# Fitting a nanobody to a Fido domain, side chain by side chain

How do you cover an oily patch that has charges all around it? The site on this Fido domain-containing protein is largely helical, with leucine, valine and alanine bordered by glutamates and arginines. Burying hydrocarbon is generally rewarding, but burying a charge without a partner is costly.

The target sequence: MPEGLTLAEVLELHDRQIARYGGSSGLREPGLLESALAQPTQELFGQARYPSVPAQAAAYLYFISRAHAFVDANKRTALNCALVWLALHGLRLTLTPDEVFDLTLQVAQGHFSLGEVIERFEGAT

The starting binder, a 114-residue nanobody: QVQLQESGGGLVQAGGSLRLSCAASGSTFRDFPMGWYRQAPGKQREFVAISFGNRGRYAGSVKGRFTISRDNAKNTVYLQMNSLEPEDTAVYYCNVREGLREYWGQGTQVTVSA

Backbone model:
Amino acid sequence: MPEGLTLAEVLELHDRQIARYGGSSGLREPGLLESALAQPTQELFGQARYPSVPAQAAAYLYFISRAHAFVDANKRTALNCALVWLALHGLRLTLTPDEVFDLTLQVAQGHFSLGEVIERFEGAT
Amino acid sequence: QVQLQESGGGLVQAGGSLRLSCAASGSTFRDFPMGWYRQAPGKQREFVAISFGNRGRYAGSVKGRFTISRDNAKNTVYLQMNSLEPEDTAVYYCNVREGLREYWGQGTQVTVSA
């Protein structure tokens, strides 16, 4: 298993979202972002906290969007991190774009537990 | 419109090497995942390798034999395939993932003879 997404990689993904789709650049809460990035690949007592790759991708979506560390593009960045993580492991999300965008919005609004997001990702990969 | 063009396939004897290239046009894919899949006759398309940033990942069956690299200035990804075996015979497809969008090349045939 490679290490998780790095801060530098996530900042590049965010910059790309701003450049392509607009919004204000800026990282308001760097500590919150770093904390969010530590979660998906965390190990406890030598055991993966999120043992499946889809669960780790769901954790990226959940923790980044909920941390709201950027000025803008928090949802877009969270989704793209999750999708990159799936891609790095040869997986793809089988949901339609409308389903993915709705899920992303609902996660950012606090309408799903992390467990529910994980179930959705595991069922759609 | 994004287009992917593979090249470098061919016929090679077991133990030999080939280098595949995939040039992308119509967009710049710095920091997008780019990689390779393959499909042998009668089988499903399978993951081979992917590059993101300065990192690469490989399917277990090719690890140690294949190396992915990329040249962002040329918008191109490469697959160096060494120690080829007959089981590596397949059509190799280039893949780029741009968020929810996925782009595929037309494929290049690699045939490894015993």
């Amino acid at each position: 298993m490679p290490e998780g997404l790095t801060l530098a990689e996530v900042l590049e993904l965010h910059d790309r979202q701003i450049a392509r789709y607009g919004g204000s650049s800026g990282l308001r809460e760097p500590g919150l972002l770093e904390s969010a990035l530590a979660q998906p690949t965390q190990e406890l007592f030598g055991q993966a906290r999120y043992p499946s790759v889809p669960a780790q991708a769901a954790a990226y979506l959940y923790f980044i969007s909920r941390a709201h560390a950027f000025v803008d593009a928090n949802k877009r960045t969270a989704l793209n991190c999750a999708l990159v993580w799936l891609a790095l492991h040869g997986l793809r999300l089988t949901l339609t774009p409308d389903e993915v965008f709705d899920l992303t919005l609902q996660v950012a609004q606090g309408h799903f537990s992390l467990g529910e997001v994980i179930e959705r990702f595991e069922g759609a990969t | 419109q994004v287009q992917l063009q593979e090249s470098g396939g061919g016929l090679v004897q077991a133990g030999g090497s080939l280098r595949l290239s995939c040039a992308a046009s119509g967009s710049t894919f710095r920091d997008f995942p780019m990689g390779w899949y393959r499909q042998a006759p009668g089988k499903q398309r399978e993951f081979v390798a992917i590059s993101f940033g300065n990192r690469g990942r490989y399917a277990g069956s090719v690890k140690g034999r294949f190396t992915i690299s990329r040249d962002n200035a040329k918008n191109t990804v490469y697959l160096q395939m060494n120690s080829l075996e007959p089981e590596d015979t397949a059509v190799y497809y280039c893949n780029v993932r741009e968020g929810l969008r996925e782009y595929w090349g037309q494929g290049t045939q690699v045939t490894v003879s015993a």

Every structure and effect described here is a prediction, with no binding measurements behind it. Residues are numbered sequentially along each chain, without an antibody numbering scheme. A script chooses the replacements, always in the binder, and each candidate is built from and compared with the reference, the best design so far.

## F52T and E98T

Phe52, in the binder's CDR2 loop, rests against the target's Glu9, Leu13, Val84 and Leu88, while Glu98 in CDR3 forms a salt bridge with target Arg20. The calculation strongly disfavors making both threonine. Thr52 only grazes the surface and Thr98 has no steady partner. Lost hydrophobic cover and lost charge pairing could each contribute.

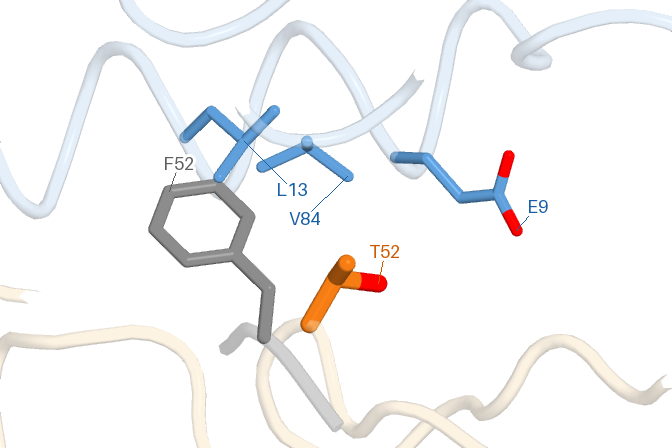
F52T near target Glu9, Leu13 and Val84, with the old binder laid onto the new pose, the old side chain gray, the new one orange and target residues blue. In every panel, a dashed line is a polar contact in that particular model; the text counts only contacts that most of the models share.

## F32W

In CDR1, Phe32 lies against the target's Arg16 and Arg20. Tryptophan leaves the calculation indifferent, so the reference stays. The larger ring touches Arg16 but no longer Arg20, suggesting that extra aromatic area buys little here.

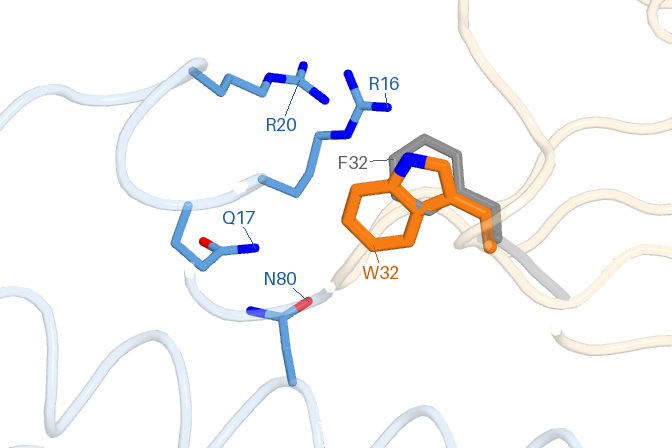
F32W beside target Arg16, Gln17, Arg20 and Asn80.

## I50G and R97K

Ile50 in CDR2 covers target Ala87 and Leu88. Arg97 in CDR3 touches target Ala87, hydrogen-bonds to the Leu91 backbone and lies against the like-charged Arg92. With both replaced, the result is about even, and neither is kept.

Gly50 hardly reaches Leu88, and Lys97 retains only Ala87. Relief from Arg92 and a new salt bridge from binder Asp31 to target Arg16 may offset the losses.

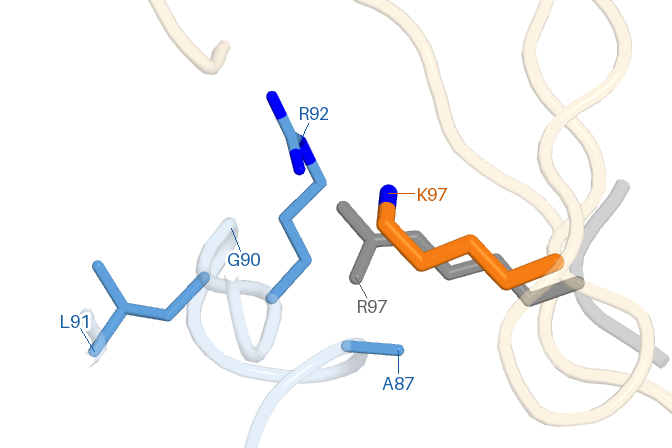
R97K with target Ala87, Gly90, Leu91 and Arg92.

## F32L and R57N

Phe32 starts against target Arg16 and Arg20, and Arg57 in CDR2 lies along target Leu88 and His89, hydrogen-bonding to the Leu88 backbone. This pair is favored by the calculation and becomes the reference.

Leu32 keeps the Arg16 contact, while Asn57 preserves the backbone bond and touches target Met1. Binder Glu98 also gains a salt bridge to Arg16. Smaller side chains may let the loops settle more comfortably, though neither replacement can be credited alone.

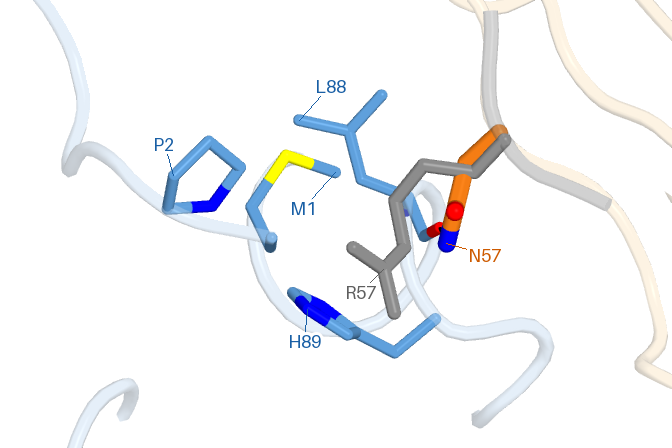
R57N near target Met1, Pro2, Leu88 and His89.

## G53L

Gly53 in CDR2 has no side chain and no steady contact with the target. The calculation favors leucine, which is carried forward.

Leu53 lies against target Glu9 and Glu12, and binder Arg55 now touches target Leu88. Glutamate has a hydrocarbon stem beneath its charged tip, so the likely gain is nonpolar contact where there was none.

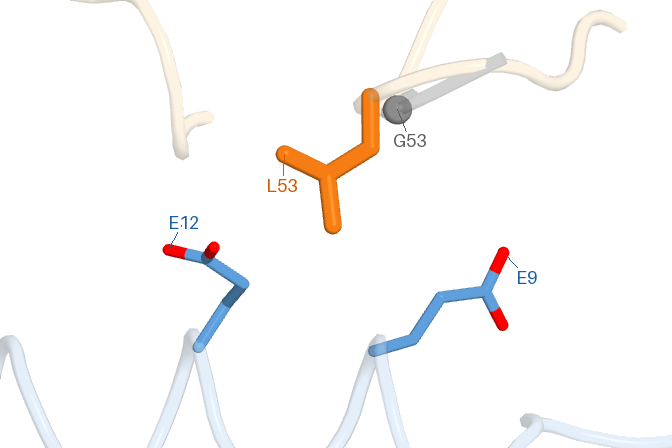
G53L beside target Glu9 and Glu12.

## R97Q

Arg97 still bonds to the target's Leu91 backbone and touches Ala87 and Arg92. Glutamine makes no real difference to the calculation and is not adopted. It merely brushes Ala87 and Arg92, while binder Tyr37 picks up contact with Arg92. Arginine's hydrogen bond may be roughly cancelled by the cost of its positive neighbor.

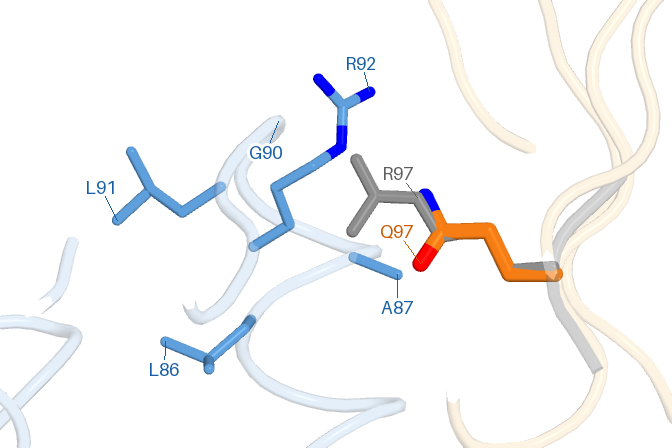
R97Q near target Ala87, Leu91 and Arg92.

## R30H, P33I, R97K and E102D

In CDR1, Arg30 pairs with target Glu12, and Pro33 sits on Val84 and Ala87. In CDR3, Arg97 bonds to the target's Leu91 backbone and Glu102 pairs with Arg92. The combination is disfavored.

His30 and Asp102 lose their salt bridges, Ile33 keeps only Val84, and Lys97 only Ala87. Binder Glu98 also lets go of Arg16. The accumulated losses plausibly explain the decline.

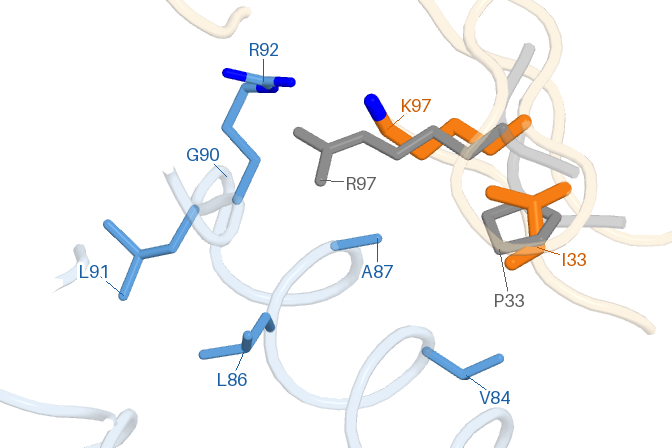
R97K and P33I with target Val84, Ala87, Leu91 and Arg92.

## N57L and G99R

Asn57 hydrogen-bonds to the target's Leu88 backbone, and Gly99 in CDR3 skims target Asn80 and Leu83. The calculation comes down heavily against this pair.

Leu57 touches Leu88, but its side chain cannot hydrogen-bond. Arg99 bonds to target Gln17 and leans on Tyr21. Those additions may not repay the lost bond, or the loop may need glycine's flexibility.

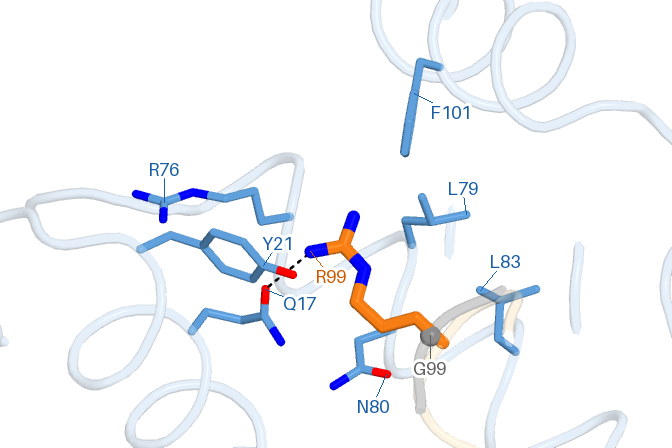
G99R among target Gln17, Tyr21, Asn80 and Leu83.

## R30Y, D31N, L32Y and L100Y

Arg30 pairs with target Glu12, Asp31 pairs with target Arg16, and Leu32 rests on that same arginine. In CDR3, Leu100 nestles among the target's Leu83, Pro97, Val100 and Phe101. This candidate is disfavored by the calculation.

Tyr30 finds no lasting partner, Asn31 bonds to Glu12, and Tyr32 stays on Arg16. Tyr100 shifts toward target Thr96, leaving Leu83 and Phe101. Lost salt bridges and a less well filled hydrophobic patch are both possible causes.

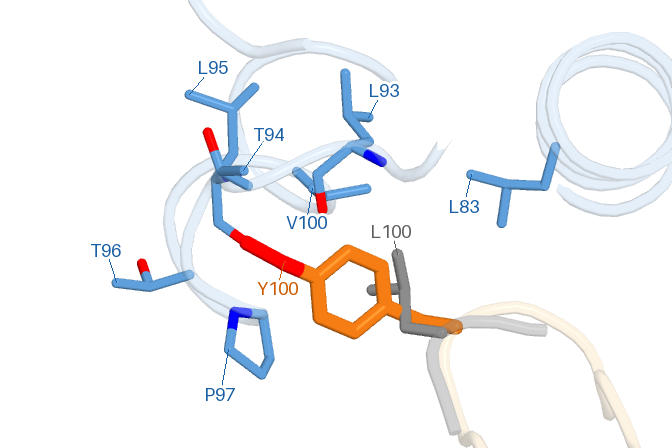
L100Y near target Leu83, Thr96, Pro97 and Val100.

## T28I, L32F, R55T and R97D

Thr28 in CDR1 grazes target Arg16, and Leu32 lies against it. Arg55 in CDR2 bonds to the target's Glu3 and Gly4 backbone, pairs with Glu9 and touches Leu88, while Arg97 bonds to the Leu91 backbone.

The set is strongly disfavored, and no reliable arrangement of the complex emerges, so new contacts cannot be read. Removing Arg55's network is one suspect, but nothing isolates it.

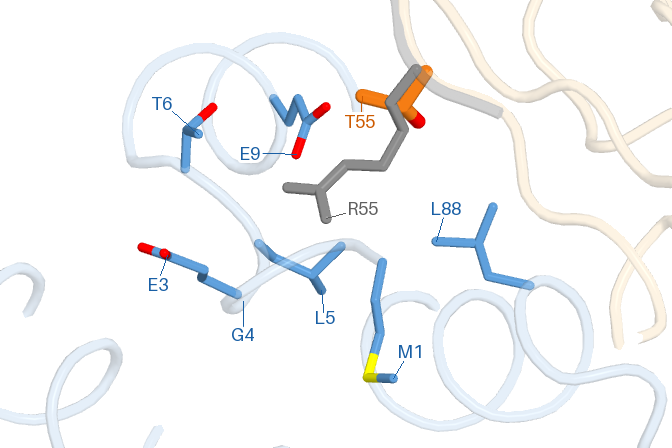
R55T with target Glu3, Gly4, Glu9 and Leu88.

## D31N

Asp31 touches target Arg16 and forms a salt bridge with it. Its neutral counterpart is neither favored nor disfavored, leaving the reference unchanged. Asn31 hydrogen-bonds to Arg16 and to the target's Glu12 backbone, so a negative charge seems unnecessary here.

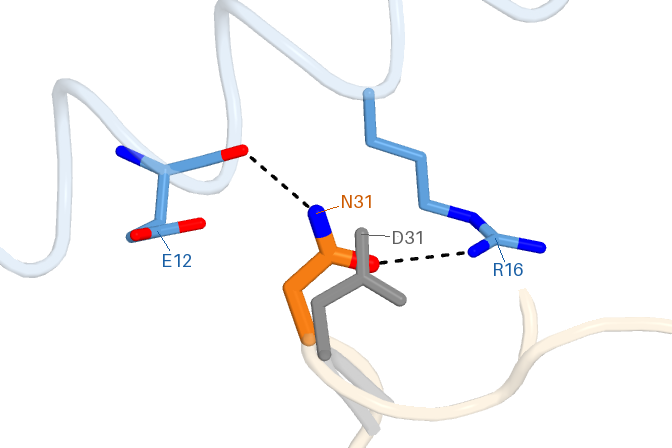
D31N beside target Glu12 and Arg16.

## L32G

Leu32 leans on the target's Arg16. Removing its side chain is disfavored by the calculation. Gly32 makes no steady contact, and binder Asp31 now sits near the like-charged target Glu12. Position 32 probably needs enough bulk to meet Arg16, and glycine may also loosen the loop.

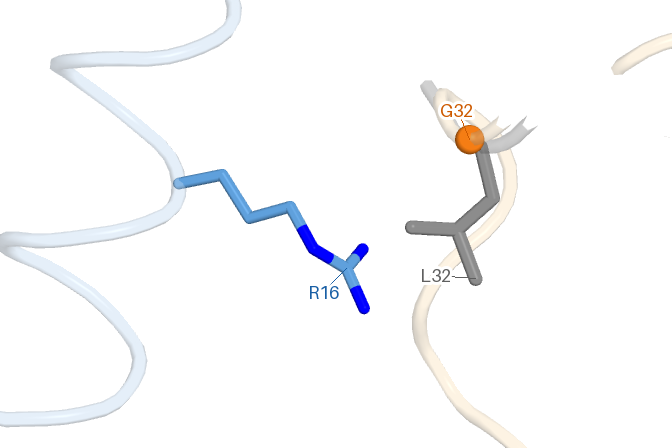
L32G next to target Arg16.

## D31M, L32R, R97K and G99T

Asp31 and Leu32 both engage target Arg16, Arg97 bonds to the target's Leu91 backbone, and Gly99 skims Asn80 and Leu83. The calculation disfavors these replacements by a wide margin.

Met31 reaches target Glu12 and Leu13, Lys97 keeps only Ala87, and Thr99 makes glancing contacts. Arg32 brings a positive charge up to Arg16, and that repulsion may help explain why binder Pro33, Phe52 and Leu53 all lose contacts.

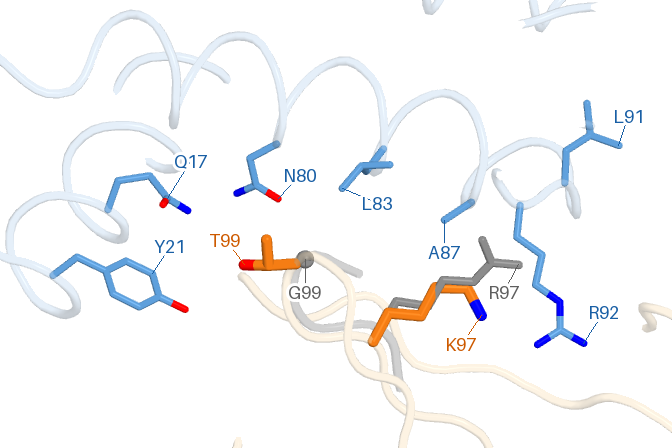
R97K and G99T with target Asn80, Leu83, Ala87 and Leu91.

## F52Y and L100R

Phe52 covers target Glu9, Leu13, Val84 and Leu88, and Leu100 occupies the patch around target Leu83 and Phe101. Together the replacements are sharply disfavored.

Tyr52 bonds to target Arg16 but leaves Glu9 and Leu88. Arg100 bonds to the target's Pro97 backbone but leaves Leu83 and Phe101. Binder Leu32, Pro33 and Leu53 shed contacts too. Hydrogen bonds appear to be poor compensation for hydrophobic fit at these sites.

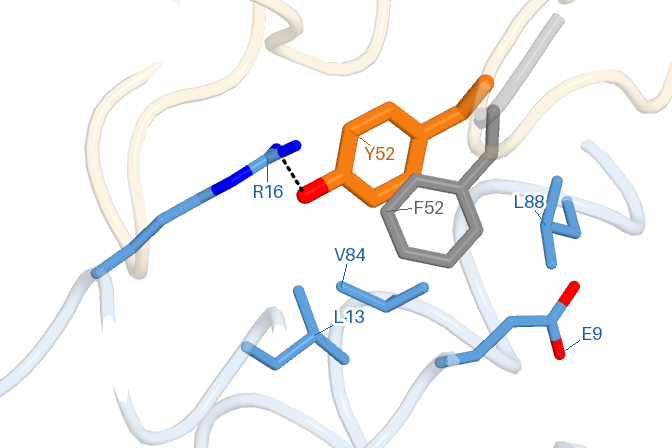
F52Y among target Glu9, Leu13, Arg16, Val84 and Leu88.

## F52E and E98R

Phe52 sits on the target's patch of Leu13, Val84 and Leu88, while Glu98 pairs with target Arg16 and Arg20. This candidate, too, is heavily disfavored by the calculation.

Glu52 gains a salt bridge to Arg16 but retains only Leu88 from the patch, and Arg98 faces the like-charged Arg20. Both a charge on oily ground and an attraction turned into repulsion are likely costs.

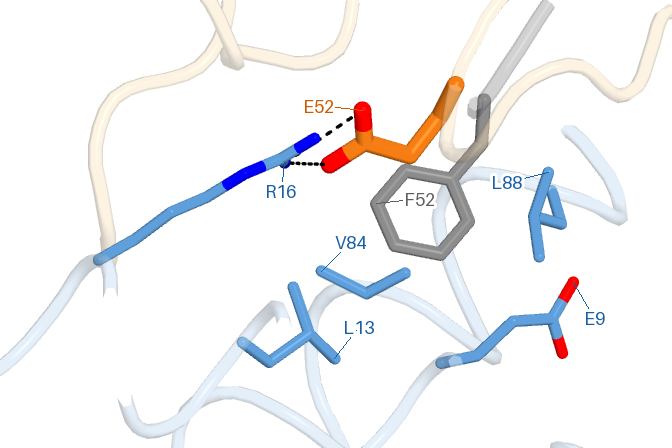
F52E with target Leu13, Arg16, Val84 and Leu88.

## N57L, R97K, G99N and L100F

Asn57 and Arg97 bond to the target backbone at Leu88 and Leu91, respectively. Gly99 passes lightly over target Asn80 and Leu83, and Leu100 fills the neighboring patch. The calculation strongly disfavors the group.

Phe100 keeps all of leucine's partners and Asn99 bonds to Asn80, but Leu57 and Lys97 give up the backbone bonds. As in the earlier N57L candidate, Asn57 and Gly99 disappear together, so their roles remain entangled.

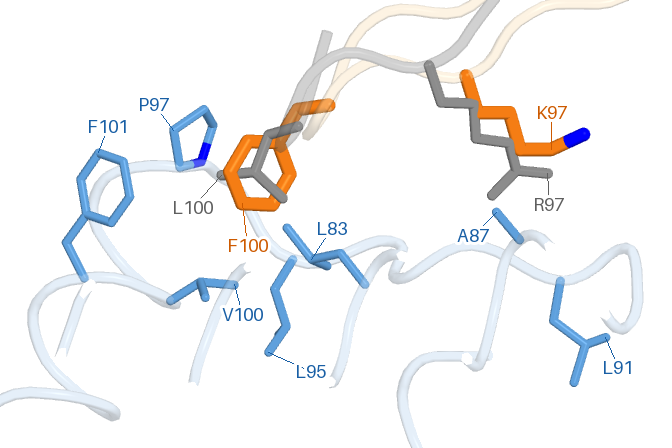
L100F and R97K near target Leu83, Ala87, Leu91, Pro97, Val100 and Phe101.

## D31A, F52L, N54E and E102Q

Asp31 pairs with target Arg16, and Glu102 with target Arg92. Phe52 covers target Glu9, Leu13, Val84 and Leu88, while Asn54 in CDR2 has no steady partner. The calculation favors this set, and all of it enters the reference.

Ala31 tucks against target Glu12, Leu13 and Arg16, and Leu52 holds Val84 and Leu88. Glu54 stays unengaged and Gln102 only brushes Arg92. Binder Thr28 gains hydrogen bonds to Arg16, and Asn57 settles against Leu88. A closer overall fit may outweigh the surrendered salt bridges, though the credit cannot be divided.

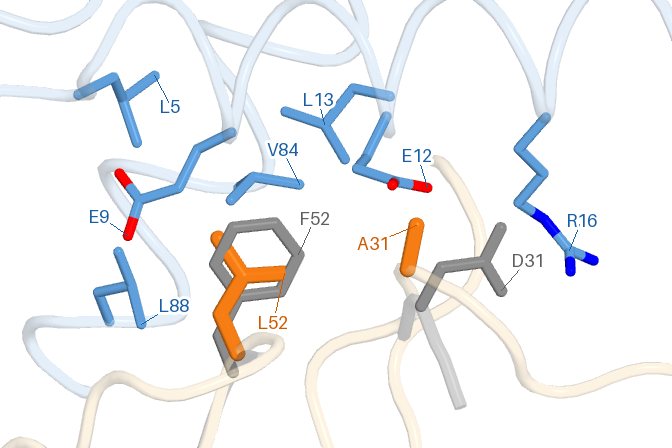
F52L and D31A with target Glu12, Leu13, Arg16, Val84 and Leu88.

## L32A and R55K

Leu32 rests on target Arg16, while Arg55 engages the target's Glu3, Gly4, Glu9 and Leu88. The pair is disfavored.

Lys55 preserves those interactions and adds target Leu5. Ala32, however, scarcely reaches Arg16, binder Thr28 loses a hydrogen bond to it, and Ala31 leaves Glu12 and Leu13. Given the L32G result, the shortened side chain at 32 is the likelier cause.

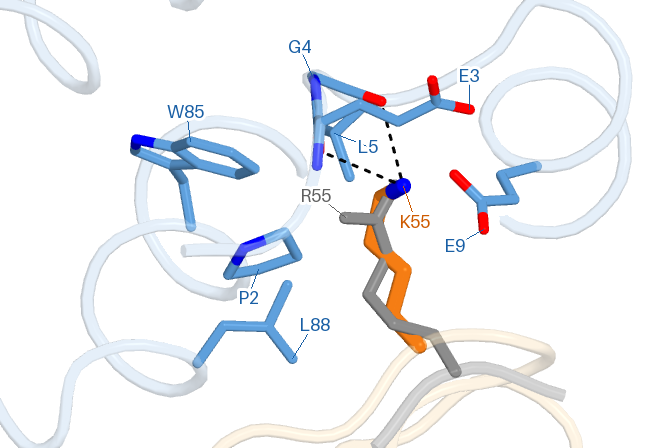
R55K near target Glu3, Gly4, Leu5, Glu9 and Leu88.

## I50L

Ile50 lies over target Ala87 and Leu88. The calculation rates its isomer about the same, and the reference stands. Leu50 touches the same residues, and Phe47 in the binder's framework adds contact with Leu88. This spot seems insensitive to where the side chain branches.

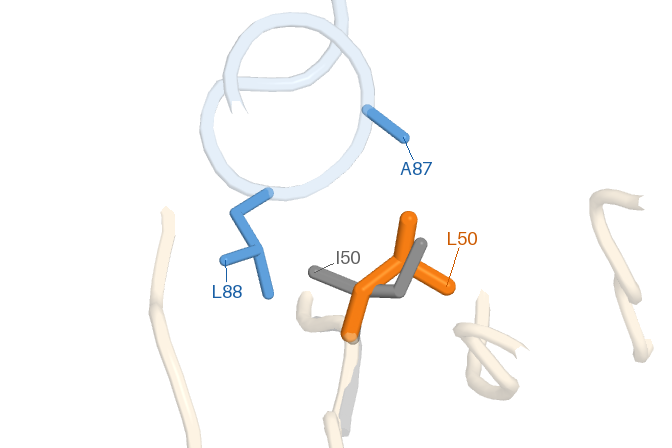
I50L beside target Ala87 and Leu88.

## What this target wants from a binder

The best design overall carries D31A, F32L, F52L, G53L, N54E, R57N and E102Q. The calculation favors it greatly over the start, and its interface is predicted with confidence.

Its sequence: QVQLQESGGGLVQAGGSLRLSCAASGSTFRALPMGWYRQAPGKQREFVAISLLERGNYAGSVKGRFTISRDNAKNTVYLQMNSLEPEDTAVYYCNVREGLRQYWGQGTQVTVSA

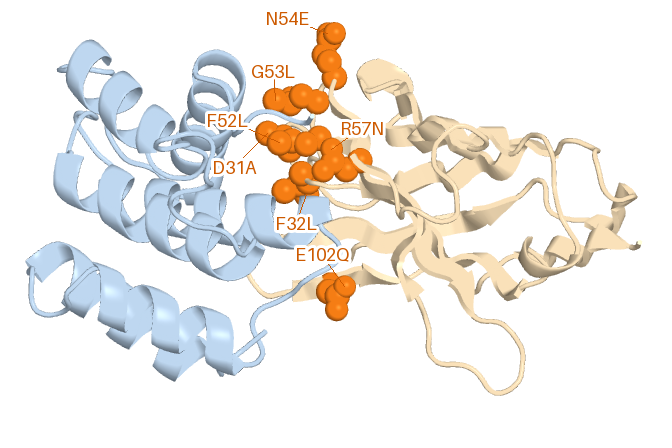
The final complex, with the target pale blue, the binder pale orange and side chains that differ from the start as orange spheres.

The predictions favor nonpolar cover over the target's Val84, Ala87 and Leu88, supplied by binder Pro33, Ile50 and Leu52, with Leu100 on the patch at target Leu83, Pro97 and Val100. Hydrocarbon also suits the stems of charged residues: binder Leu53 meets Glu9 and Glu12, while Ala31 and Leu32 meet Arg16. The gain at 53 is the clearest, since that replacement is tested alone.

Around this core, the favored design pairs binder Arg30 with target Glu12, Arg55 with Glu9, and Glu98 with Arg16 and Arg20. Binder Thr28 hydrogen-bonds to Arg16, while Arg55 and Asn57 bond to the target backbone. Positions 31, 50 and 97 allow some latitude, and the salt bridge from 102 appears dispensable.

The predictions argue against a very small residue at 32. With less certainty, because the replacements come in groups, they also disfavor polar side chains at 52 or 100, positive charges facing the target's Arg16 and Arg20, and giving up Asn57 and Gly99 together.